# An antibody Fv against the HD domain of Ribonuclease Y 1

The surface that concerns us lies on the HD domain of Ribonuclease Y 1 from Levilactobacillus brevis. It pairs a loop bearing acidic side chains with a helix that mixes acidic, small polar and hydrophobic ones. The binder covering it was an antibody Fv, made of heavy-chain and light-chain variable domains.

Here is the target: ALAHSIEVAKITGVLAAELGEDVTLAKRAGLLHDIGRAAEHEDDNSYITTGMELTKKYRESSVVVNAIAAQAEETAAQSVIAELVSTADIISAT

And here is the starting design: VH: QVQLQQSGPRLVRPSQTLSLTCAISGDLLLGFTYYYSWIRQSPSRGLEWLGRTSPLPPLPNDYAVSVKSRITVNPDTSRNQFTLQLNSVTPEDTALYYCARSKIKSKSGGFSYWGQGTLVTVSS VL: QSALTQPASVSGSPGQSITISCTGTSSDIGDGKYVSWYQQHPDKAPKVLLYDDSNRASGVSSRFSGSKSGNTASLTISGLQAEDQADYHCSSLASDNTLVFGGGTKLTVL

The predicted pose of the binder on its target:
């Protein structure tokens, strides 16, 4: 879990650097994208809601919150960074 | 708003290759988080998923067993398009063909965006 | 033969509830698999109603609900309306990473 989040953060950071995006914000969004998985869940999608709530509670950027939210099927990425987090997550899983 | 716009011939002769193109337009950021599928529909077989591709290079294409030996689906990222090629067609390939998009991480593989449909007739 | 089995037709009167079933093998629709449902009016592309067995797509009325138990998914339409008259399709991402569809169900509102 932690190792996965670190890998996603690194990949997101590399992609952000290539595209001229905010690398620090990208790494943070990548690192925190699965933060909701630390809590007990009954299905695969409840961690997304938990992660959004946690990052809102601790006043994370809306970019970070949307990167978490965009993991859900009906929620669109609203920034390049959010899309890069999703891309990095897919790359990491392959 | 995302749109999928289909193009290609409506009449194809038996034994030839059916080729269709699906162009993606709208406010796409990168497009690397989606699969792009071809689906066809006929009165006798209903909806039939044929195969999918992604512009994200590590991901392999997936194809339905029924057409796997004859089908190729390819992205064309420079034109924001993807294509269907179905070789050696017969009249049984006559159908209404759709392109559609789904998220790679989707658990159900559901298709939130569909092209307008192209009726392809395979006949002499 | 469709991988997922749906009734060929169902009917109901305005205001009633109806349920459409979708059944397959465990590898196609069983535990760990998720179903999508689509509505298709004549001469139109299918429109997604539900993802992941029960999650409504954006803009879809709460009259549409879904569930899955064992190898059978169900779509329930409550408060049936004339515009609900359409074809309904289920699909699943099977264990071999292929998409499979049901044979479709024609809903008639009488």
């Amino acid at each position: 879990a932690l190792a996965h989040s670190i890998e996603v953060a690194k990949i997101t950071g590399v992609l952000a650097a290539e595209l001229g995006e905010d690398v620090t914000l990208a790494k943070r969004a990548g690192l925190l994208h699965d933060i909701g998985r630390a809590a007990e869940h009954e299905d695969d999608n409840s961690y997304i809601t938990t992660g959004m709530e946690l990052t809102k509670k601790y006043r994370e950027s809306s970019v970070v919150v949307n990167a978490i939210a965009a993991q859900a099927e009906e929620t669109a990425a609203q920034s390049v960074i959010a899309e890069l987090v999703s891309t990095a997550d897919i790359i990491s899983a392959t | 708003q995302v749109q999928l716009q289909q193009s290609g011939p409506r009449l194809v002769r038996p034994s030839q290759t059916l080729s269709l193109t699906c162009a993606i337009s709208g406010d796409l950021l990168l497009g690397f988080t989606y699969y792009y599928s071809w689906i066809r529909q006929s009165p006798s077989r209903g909806l039939e998923w044929l195969g999918r591709t992604s512009p994200l290079p590590p991901l392999p294409n997936d194809y339905a067993v029924s057409v796997k030996s004859r089908i190729t689906v390819n992205p064309d990222t420079s034109r924001n398009q993807f294509t269907l090629q179905l070789n050696s067609v017969t009249p049984e390939d006559t159908a209404l063909y759709y392109c559609a998009r789904s998220k790679i991480k989707s658990k159900s593989g559901g298709f939130s965006y569909w092209g307008q449909g192209t009726l392809v007739t395979v006949s002499s | 033969q469709s991988a997922l089995t749906q009734p060929a037709s169902v009917s109901g009167s305005p205001g009633q509830s109806i349920t459409i079933s979708c059944t397959g093998t465990s590898s196609d629709i069983g535990d760990g698999k998720y179903v999508s449902w689509y509505q298709q009016h004549p001469d139109k592309a299918p429109k997604v109603l539900l993802y992941d067995d029960s999650n409504r797509a954006s803009g879809v009325s709460s009259r549409f609900s879904g569930s899955k138990s064992g190898n059978t998914a169900s779509l329930t339409i409550s408060g049936l309306q004339a515009e609900d008259q359409a074809d309904y399709h289920c699909s699943s991402l099977a264990s071999d990473n292929t998409l499979v569809f049901g044979g479709g169900t024609k809903l008639t509102v009488l």

Every structure, and every gain, loss or tie, was a computational estimate rather than a measurement. Numbering runs sequentially along each chain, without an antibody scheme. Each candidate carried one or more swaps and was compared with the best design so far, which I'll call the template.

## The acidic loop and the neighbouring helix

We begin with light-chain Tyr51Val, whose predicted grip on the target was looser than before. This framework tyrosine had rested against target Glu73 and Glu74 and hydrogen-bonded to Glu74. The valine variant could not be placed reliably, so we can only infer that a short side chain without a hydroxyl served that loop less well. The starting design remained the template.

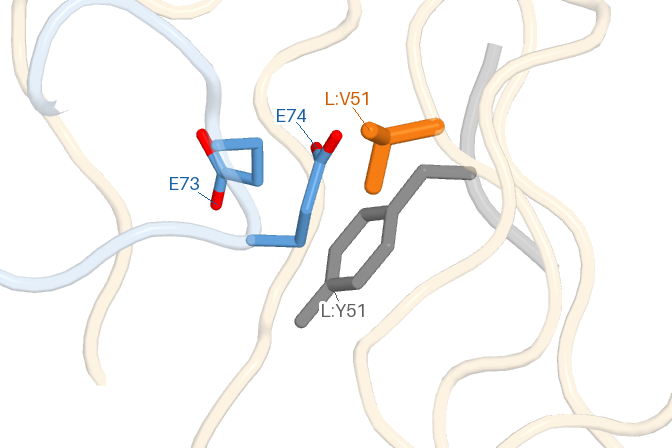
Light-chain Tyr51Val is shown beside target Glu73 and Glu74, with the old side chain gray, the new one orange and the target residues blue. Dashes in these pictures mark polar contacts in a single prediction; the text goes by what most predictions agree on, which may be fewer bonds.

Taking on heavy-chain Thr33Lys + light-chain Asp52Arg brought a large loss of predicted binding. The threonine, in CDR-H1, had touched target Ser86 and Ile90, while the aspartate, in CDR-L2, had sat near the like charge of target Glu73. Reversing that charge sounds attractive, but no dependable structure emerged, and the damage could not be assigned to either swap. Both were dropped.

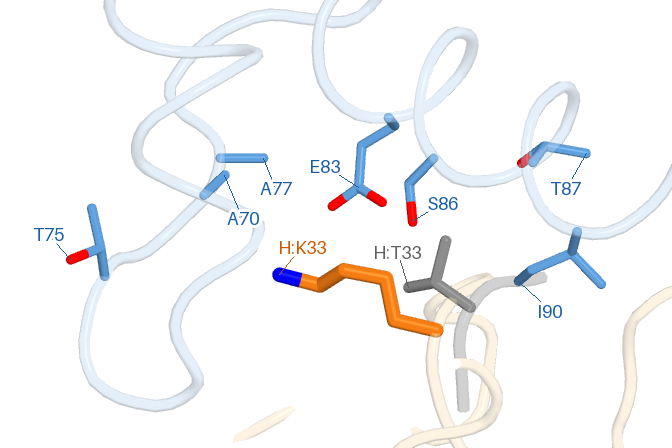
Heavy-chain Thr33Lys is shown with target residues including Glu83, Ser86, Thr87 and Ile90.

The computed outcome of heavy-chain Gly110Ala was a gain in binding. This CDR-H3 position only grazed target Glu73, before and after, so the contacts did not explain it. Alanine allows fewer backbone shapes than glycine and may have steadied the binder's loop. The swap entered the template.

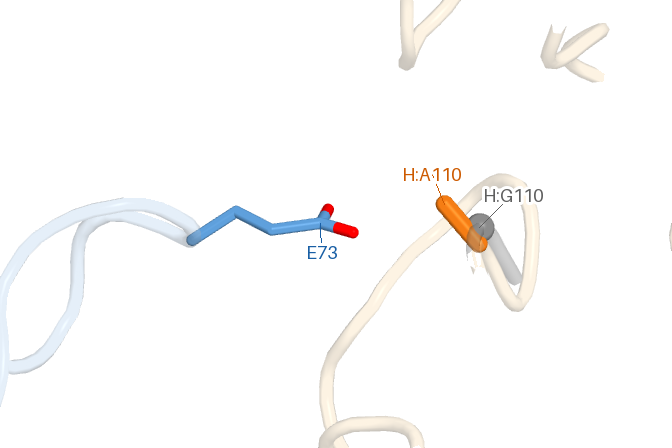
Heavy-chain Gly110Ala is shown with target Glu73.

Against the target, the heavy-chain Ser106Glu + light-chain Asn55Gln form was predicted to perform far worse than the template. The CDR-H3 serine had hydrogen-bonded to target Glu73, and the CDR-L2 asparagine had just brushed target Asn45. Setting one glutamate beside another plausibly caused repulsion, though with paired swaps and no trustworthy pose, that remained a guess. Neither was kept.

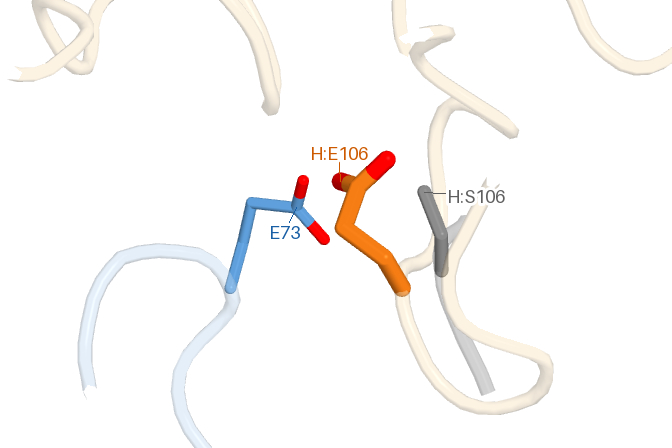
Heavy-chain Ser106Glu appears beside target Glu73.

## The heavy-chain CDR-H1 and the light-chain face

The heavy-chain Phe32Leu + light-chain Tyr34Leu candidate gained predicted affinity. The phenylalanine had leaned on target Thr87, whereas its replacement made a backbone hydrogen bond to target Glu83. In CDR-L1, the tyrosine's hydrogen bond to target Asp44 disappeared, and the leucine there found no lasting partner.

Nearby, heavy-chain Leu29 settled against target Ser79, and heavy-chain Leu56 traded target Ile91 for Thr87. Perhaps CDR-H1 sat more comfortably on the helix, but neither swap was tested alone. They joined the template together.

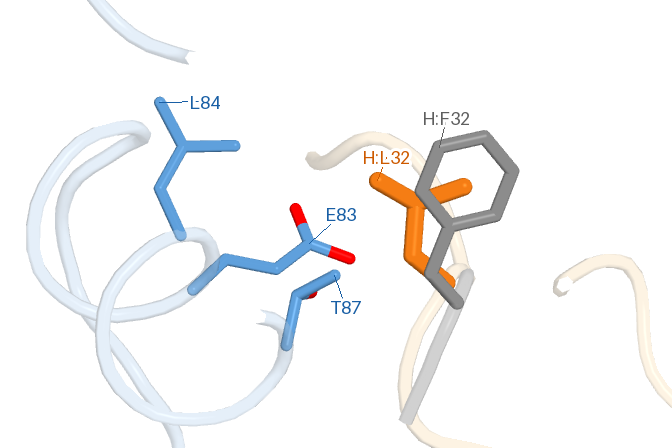
Heavy-chain Phe32Leu is shown with target Glu83, Leu84 and Thr87.

The light-chain Tyr51Lys swap sharply decreased the computed affinity. Lysine formed a salt bridge with target Glu73 and lay against it, but gave up the tyrosine's contact with Glu74. Light-chain Ser58 also lost its backbone hydrogen bond to that same Glu74. A complementary charge apparently could not replace a ring spanning both glutamates, and the tyrosine stayed.

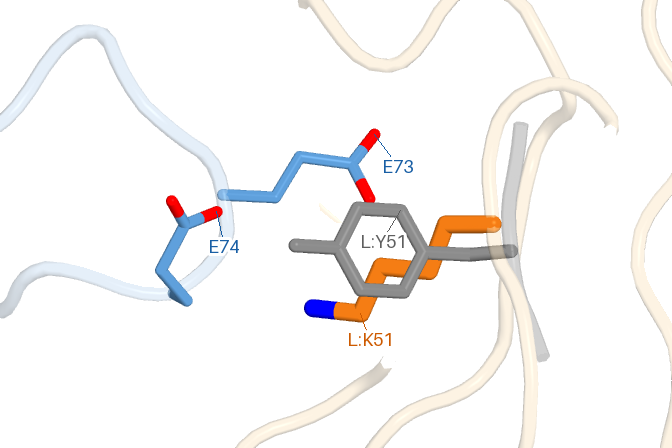
Light-chain Tyr51Lys appears with target Glu73 and Glu74.

With heavy-chain Leu32Ala, the modelled grip was far looser than before. The leucine had bonded to target Glu83 through its backbone, which alanine could in principle do too, yet this candidate gave no reliable pose. The larger side chain may have helped hold that backbone in position. The template kept its leucine.

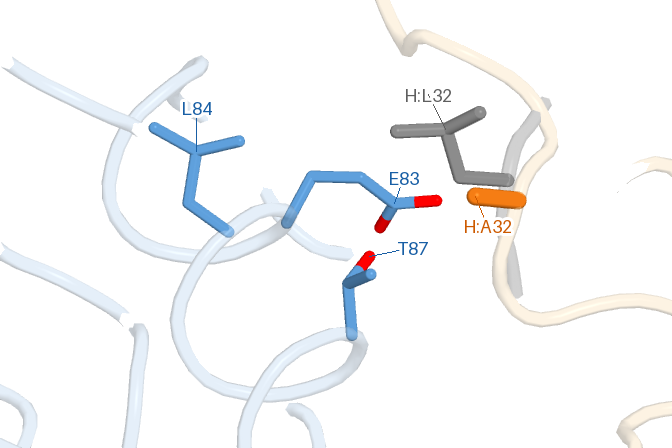
Heavy-chain Leu32Ala is drawn with target Glu83, Leu84 and Thr87.

## CDR-H2 and the far end of the helix

When the binder took on heavy-chain Pro58Ile, the result was an improvement in predicted binding. Proline had hardly reached target Thr94, just past the helix, while isoleucine nestled against it. Elsewhere, heavy-chain Leu30 lost its packing against target Glu83. The added nonpolar reach, or release from proline's backbone constraint, may have outweighed that loss. This candidate became the template.

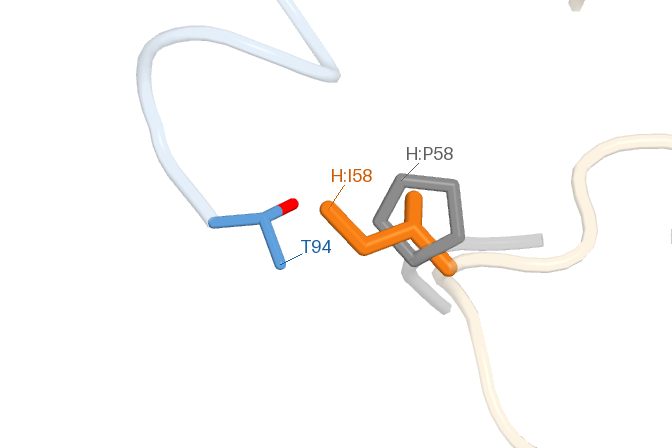
Heavy-chain Pro58Ile is shown beside target Thr94.

The outcome of heavy-chain Ile58His was a predicted loss of binding. Histidine kept the contact with target Thr94 and added Ile91, and heavy-chain Leu32 now touched target Thr87. The extra contacts did not account for a loss; possibly a polar ring suited this partly hydrophobic patch less well than an aliphatic chain. Isoleucine stayed.

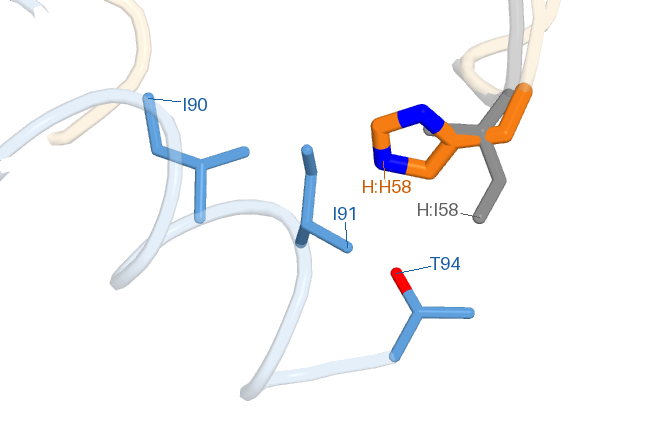
Heavy-chain Ile58His appears with target Ile90, Ile91 and Thr94.

## The heavy-chain loops across the site

The heavy-chain Thr33Leu + heavy-chain Lys103Tyr form performed worse than the template in the predictions. Leucine kept the threonine's contact with target Ser86 but exchanged Ile90 for Glu83 and Thr87. In CDR-H3, the lysine had hydrogen-bonded to the backbone of target Ala70, Ala72 and Thr75 while lying along Glu73. Tyrosine bonded to the backbone of Ala70 and Gln71 instead, resting on Gln71 and Glu73. This candidate alone could not separate the two effects, and it was set aside.

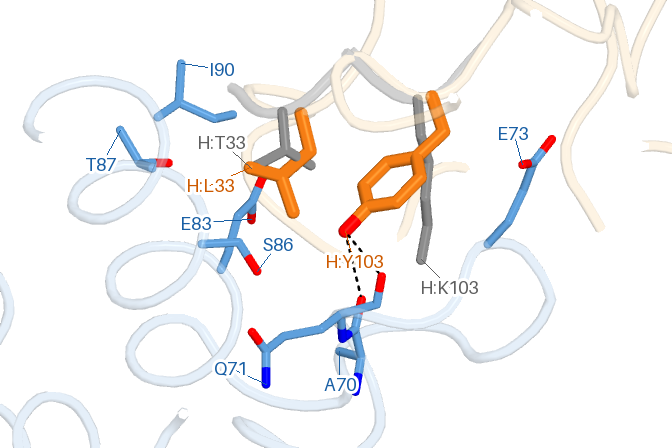
Heavy-chain Thr33Leu + heavy-chain Lys103Tyr is shown with target residues including Ala70, Gln71, Glu73, Glu83, Ser86 and Thr87.

On its own, heavy-chain Lys103Tyr lost a great deal of predicted affinity. Tyrosine still touched target Glu73, but the lysine's hydrogen bonds gave way to a bond with the backbone of Gln71. Heavy-chain Leu56 left target Ile90, while heavy-chain Leu32 picked up target Thr87.

Lysine's flexible, charged tip can donate to several backbone carbonyls at once, which a tyrosine hydroxyl cannot, and that probably mattered here. The milder loss in the paired candidate suggested that heavy-chain Thr33Leu partly compensated, at least alongside the tyrosine. The template was unchanged.

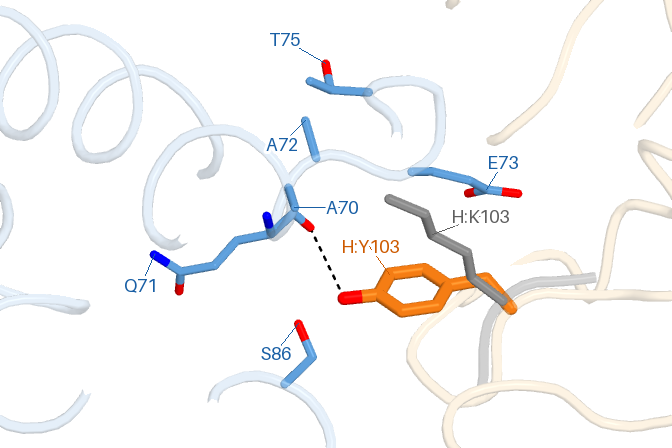
Heavy-chain Lys103Tyr is drawn with target Ala70, Gln71, Ala72, Glu73, Thr75 and Ser86.

The heavy-chain Ile58Met swap did not appreciably alter the computed affinity. Methionine lay against target Ile91, where isoleucine had met Thr94. One nonpolar contact seemingly stood in for another, and the template retained isoleucine.

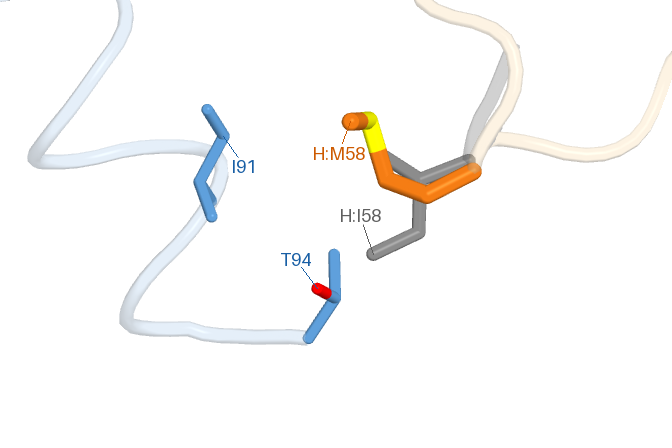
Heavy-chain Ile58Met appears with target Ile91 and Thr94.

## Along the target's loop

The light-chain Tyr51Gly candidate's predicted grip was much looser than before. Glycine offered nothing to replace the ring's contacts with target Glu73 and Glu74, and light-chain Ser58 again lost its backbone bond to target Glu74. A new hydrogen bond from heavy-chain Lys103 to the backbone of target Glu73 did not make up the difference. With valine, lysine and glycine all falling short, the broad tyrosine ring seemed to be what suited this spot, and it stayed.

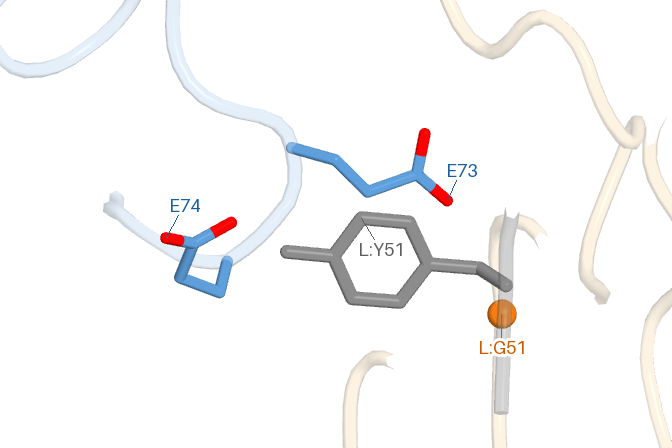
Light-chain Tyr51Gly is shown with target Glu73 and Glu74.

Taking on heavy-chain Leu29Gly + heavy-chain Lys107Pro resulted in a large loss of modelled binding. The leucine had covered target Ala77, Gln78, Ser79 and Val80, and the lysine had formed a salt bridge with target Asp44. Neither replacement held any persistent contact. Heavy-chain Leu30, Gly31 and Leu32 also lost their backbone bonds to target Glu83. The leucine at position 29 may have anchored CDR-H1, but proline could also have distorted CDR-H3, so the blame could not be divided. Neither swap was carried forward.

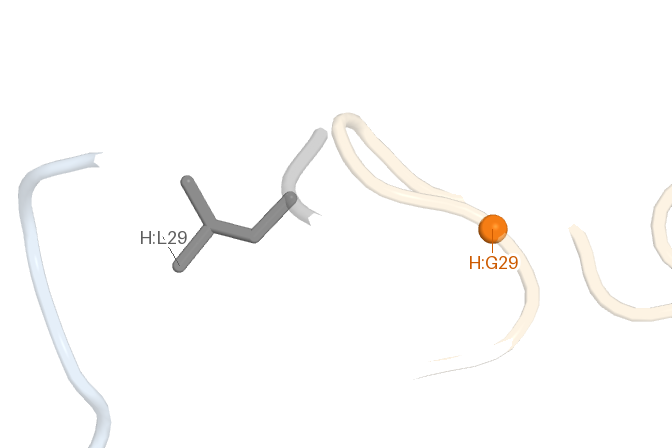
Heavy-chain Leu29Gly is shown with the old binder laid onto the new pose and no target residue near enough to draw.

The outcome of heavy-chain Ser112Leu was a gain in predicted binding. Serine, in CDR-H3, had only skimmed target Glu74. Leucine pressed against it, and light-chain Tyr51 regained its hydrogen bond to that glutamate. Glutamate has a nonpolar stem beneath its charge, and covering that stem may have positioned the tip for bonding. The swap joined the template.

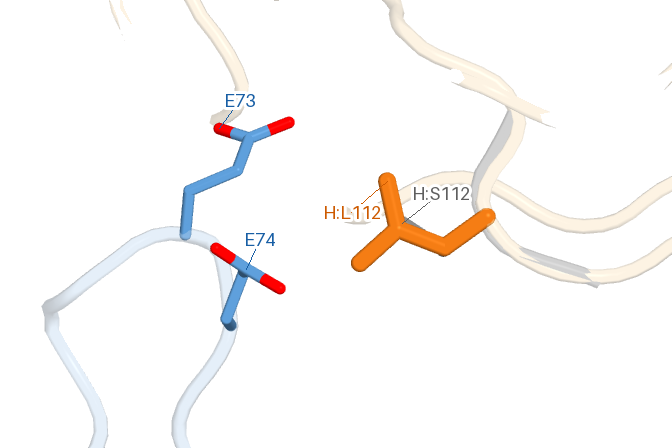
Heavy-chain Ser112Leu appears with target Glu73 and Glu74.

## The whole interface

The best design overall combined heavy-chain Phe32Leu + Pro58Ile + Gly110Ala + Ser112Leu with light-chain Tyr34Leu. It was predicted to bind far better than the start, and its interface was modelled with confidence.

Here is its sequence: VH: QVQLQQSGPRLVRPSQTLSLTCAISGDLLLGLTYYYSWIRQSPSRGLEWLGRTSPLPILPNDYAVSVKSRITVNPDTSRNQFTLQLNSVTPEDTALYYCARSKIKSKSGAFLYWGQGTLVTVSS VL: QSALTQPASVSGSPGQSITISCTGTSSDIGDGKLVSWYQQHPDKAPKVLLYDDSNRASGVSSRFSGSKSGNTASLTISGLQAEDQADYHCSSLASDNTLVFGGGTKLTVL

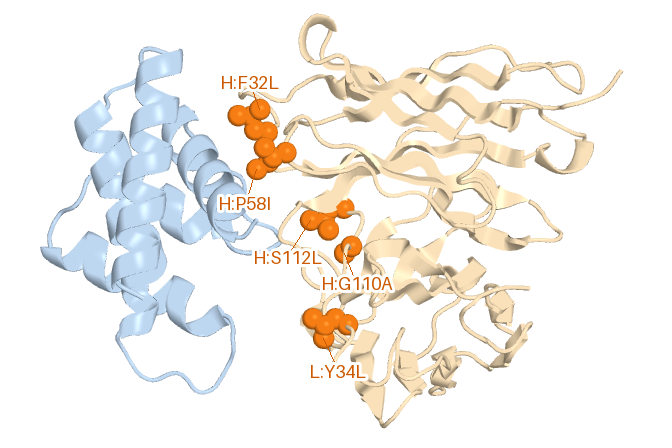
The whole final complex is shown with the target pale blue, the binder pale orange and the side chains that differ from the start as orange spheres.

So what did this target want? At its acidic loop, the predictions favored heavy-chain Lys103 bonding to the target backbone, light-chain Tyr51 spanning target Glu73 and Glu74, and heavy-chain Leu112 against target Glu74. Small polar residues completed the fit, with heavy-chain Ser106 bonding to target Glu73 and the backbone of light-chain Ser58 to target Glu74. Alanine was preferred to glycine at heavy-chain position 110.

Along the helix, they favored a CDR-H1 backbone bonded to target Glu83, with leucines at heavy-chain positions 29 and 32, and isoleucine or methionine at heavy-chain position 58. In the best design, heavy-chain Thr33, Leu56, Leu59 and Ile104 gathered around target Ile90, while heavy-chain Lys105 and Lys107 paired with target Asp89 and Asp44, respectively.

The predictions argued against replacing light-chain Tyr51, shrinking heavy-chain Leu32 to alanine, or putting tyrosine at heavy-chain position 103 or histidine at 58. Less directly, paired swaps warned against an acid at heavy-chain position 106 and against stripping away heavy-chain Leu29 and Lys107. On this acidic surface, they favored close packing and well-placed hydrogen bonds over simply adding positive charge.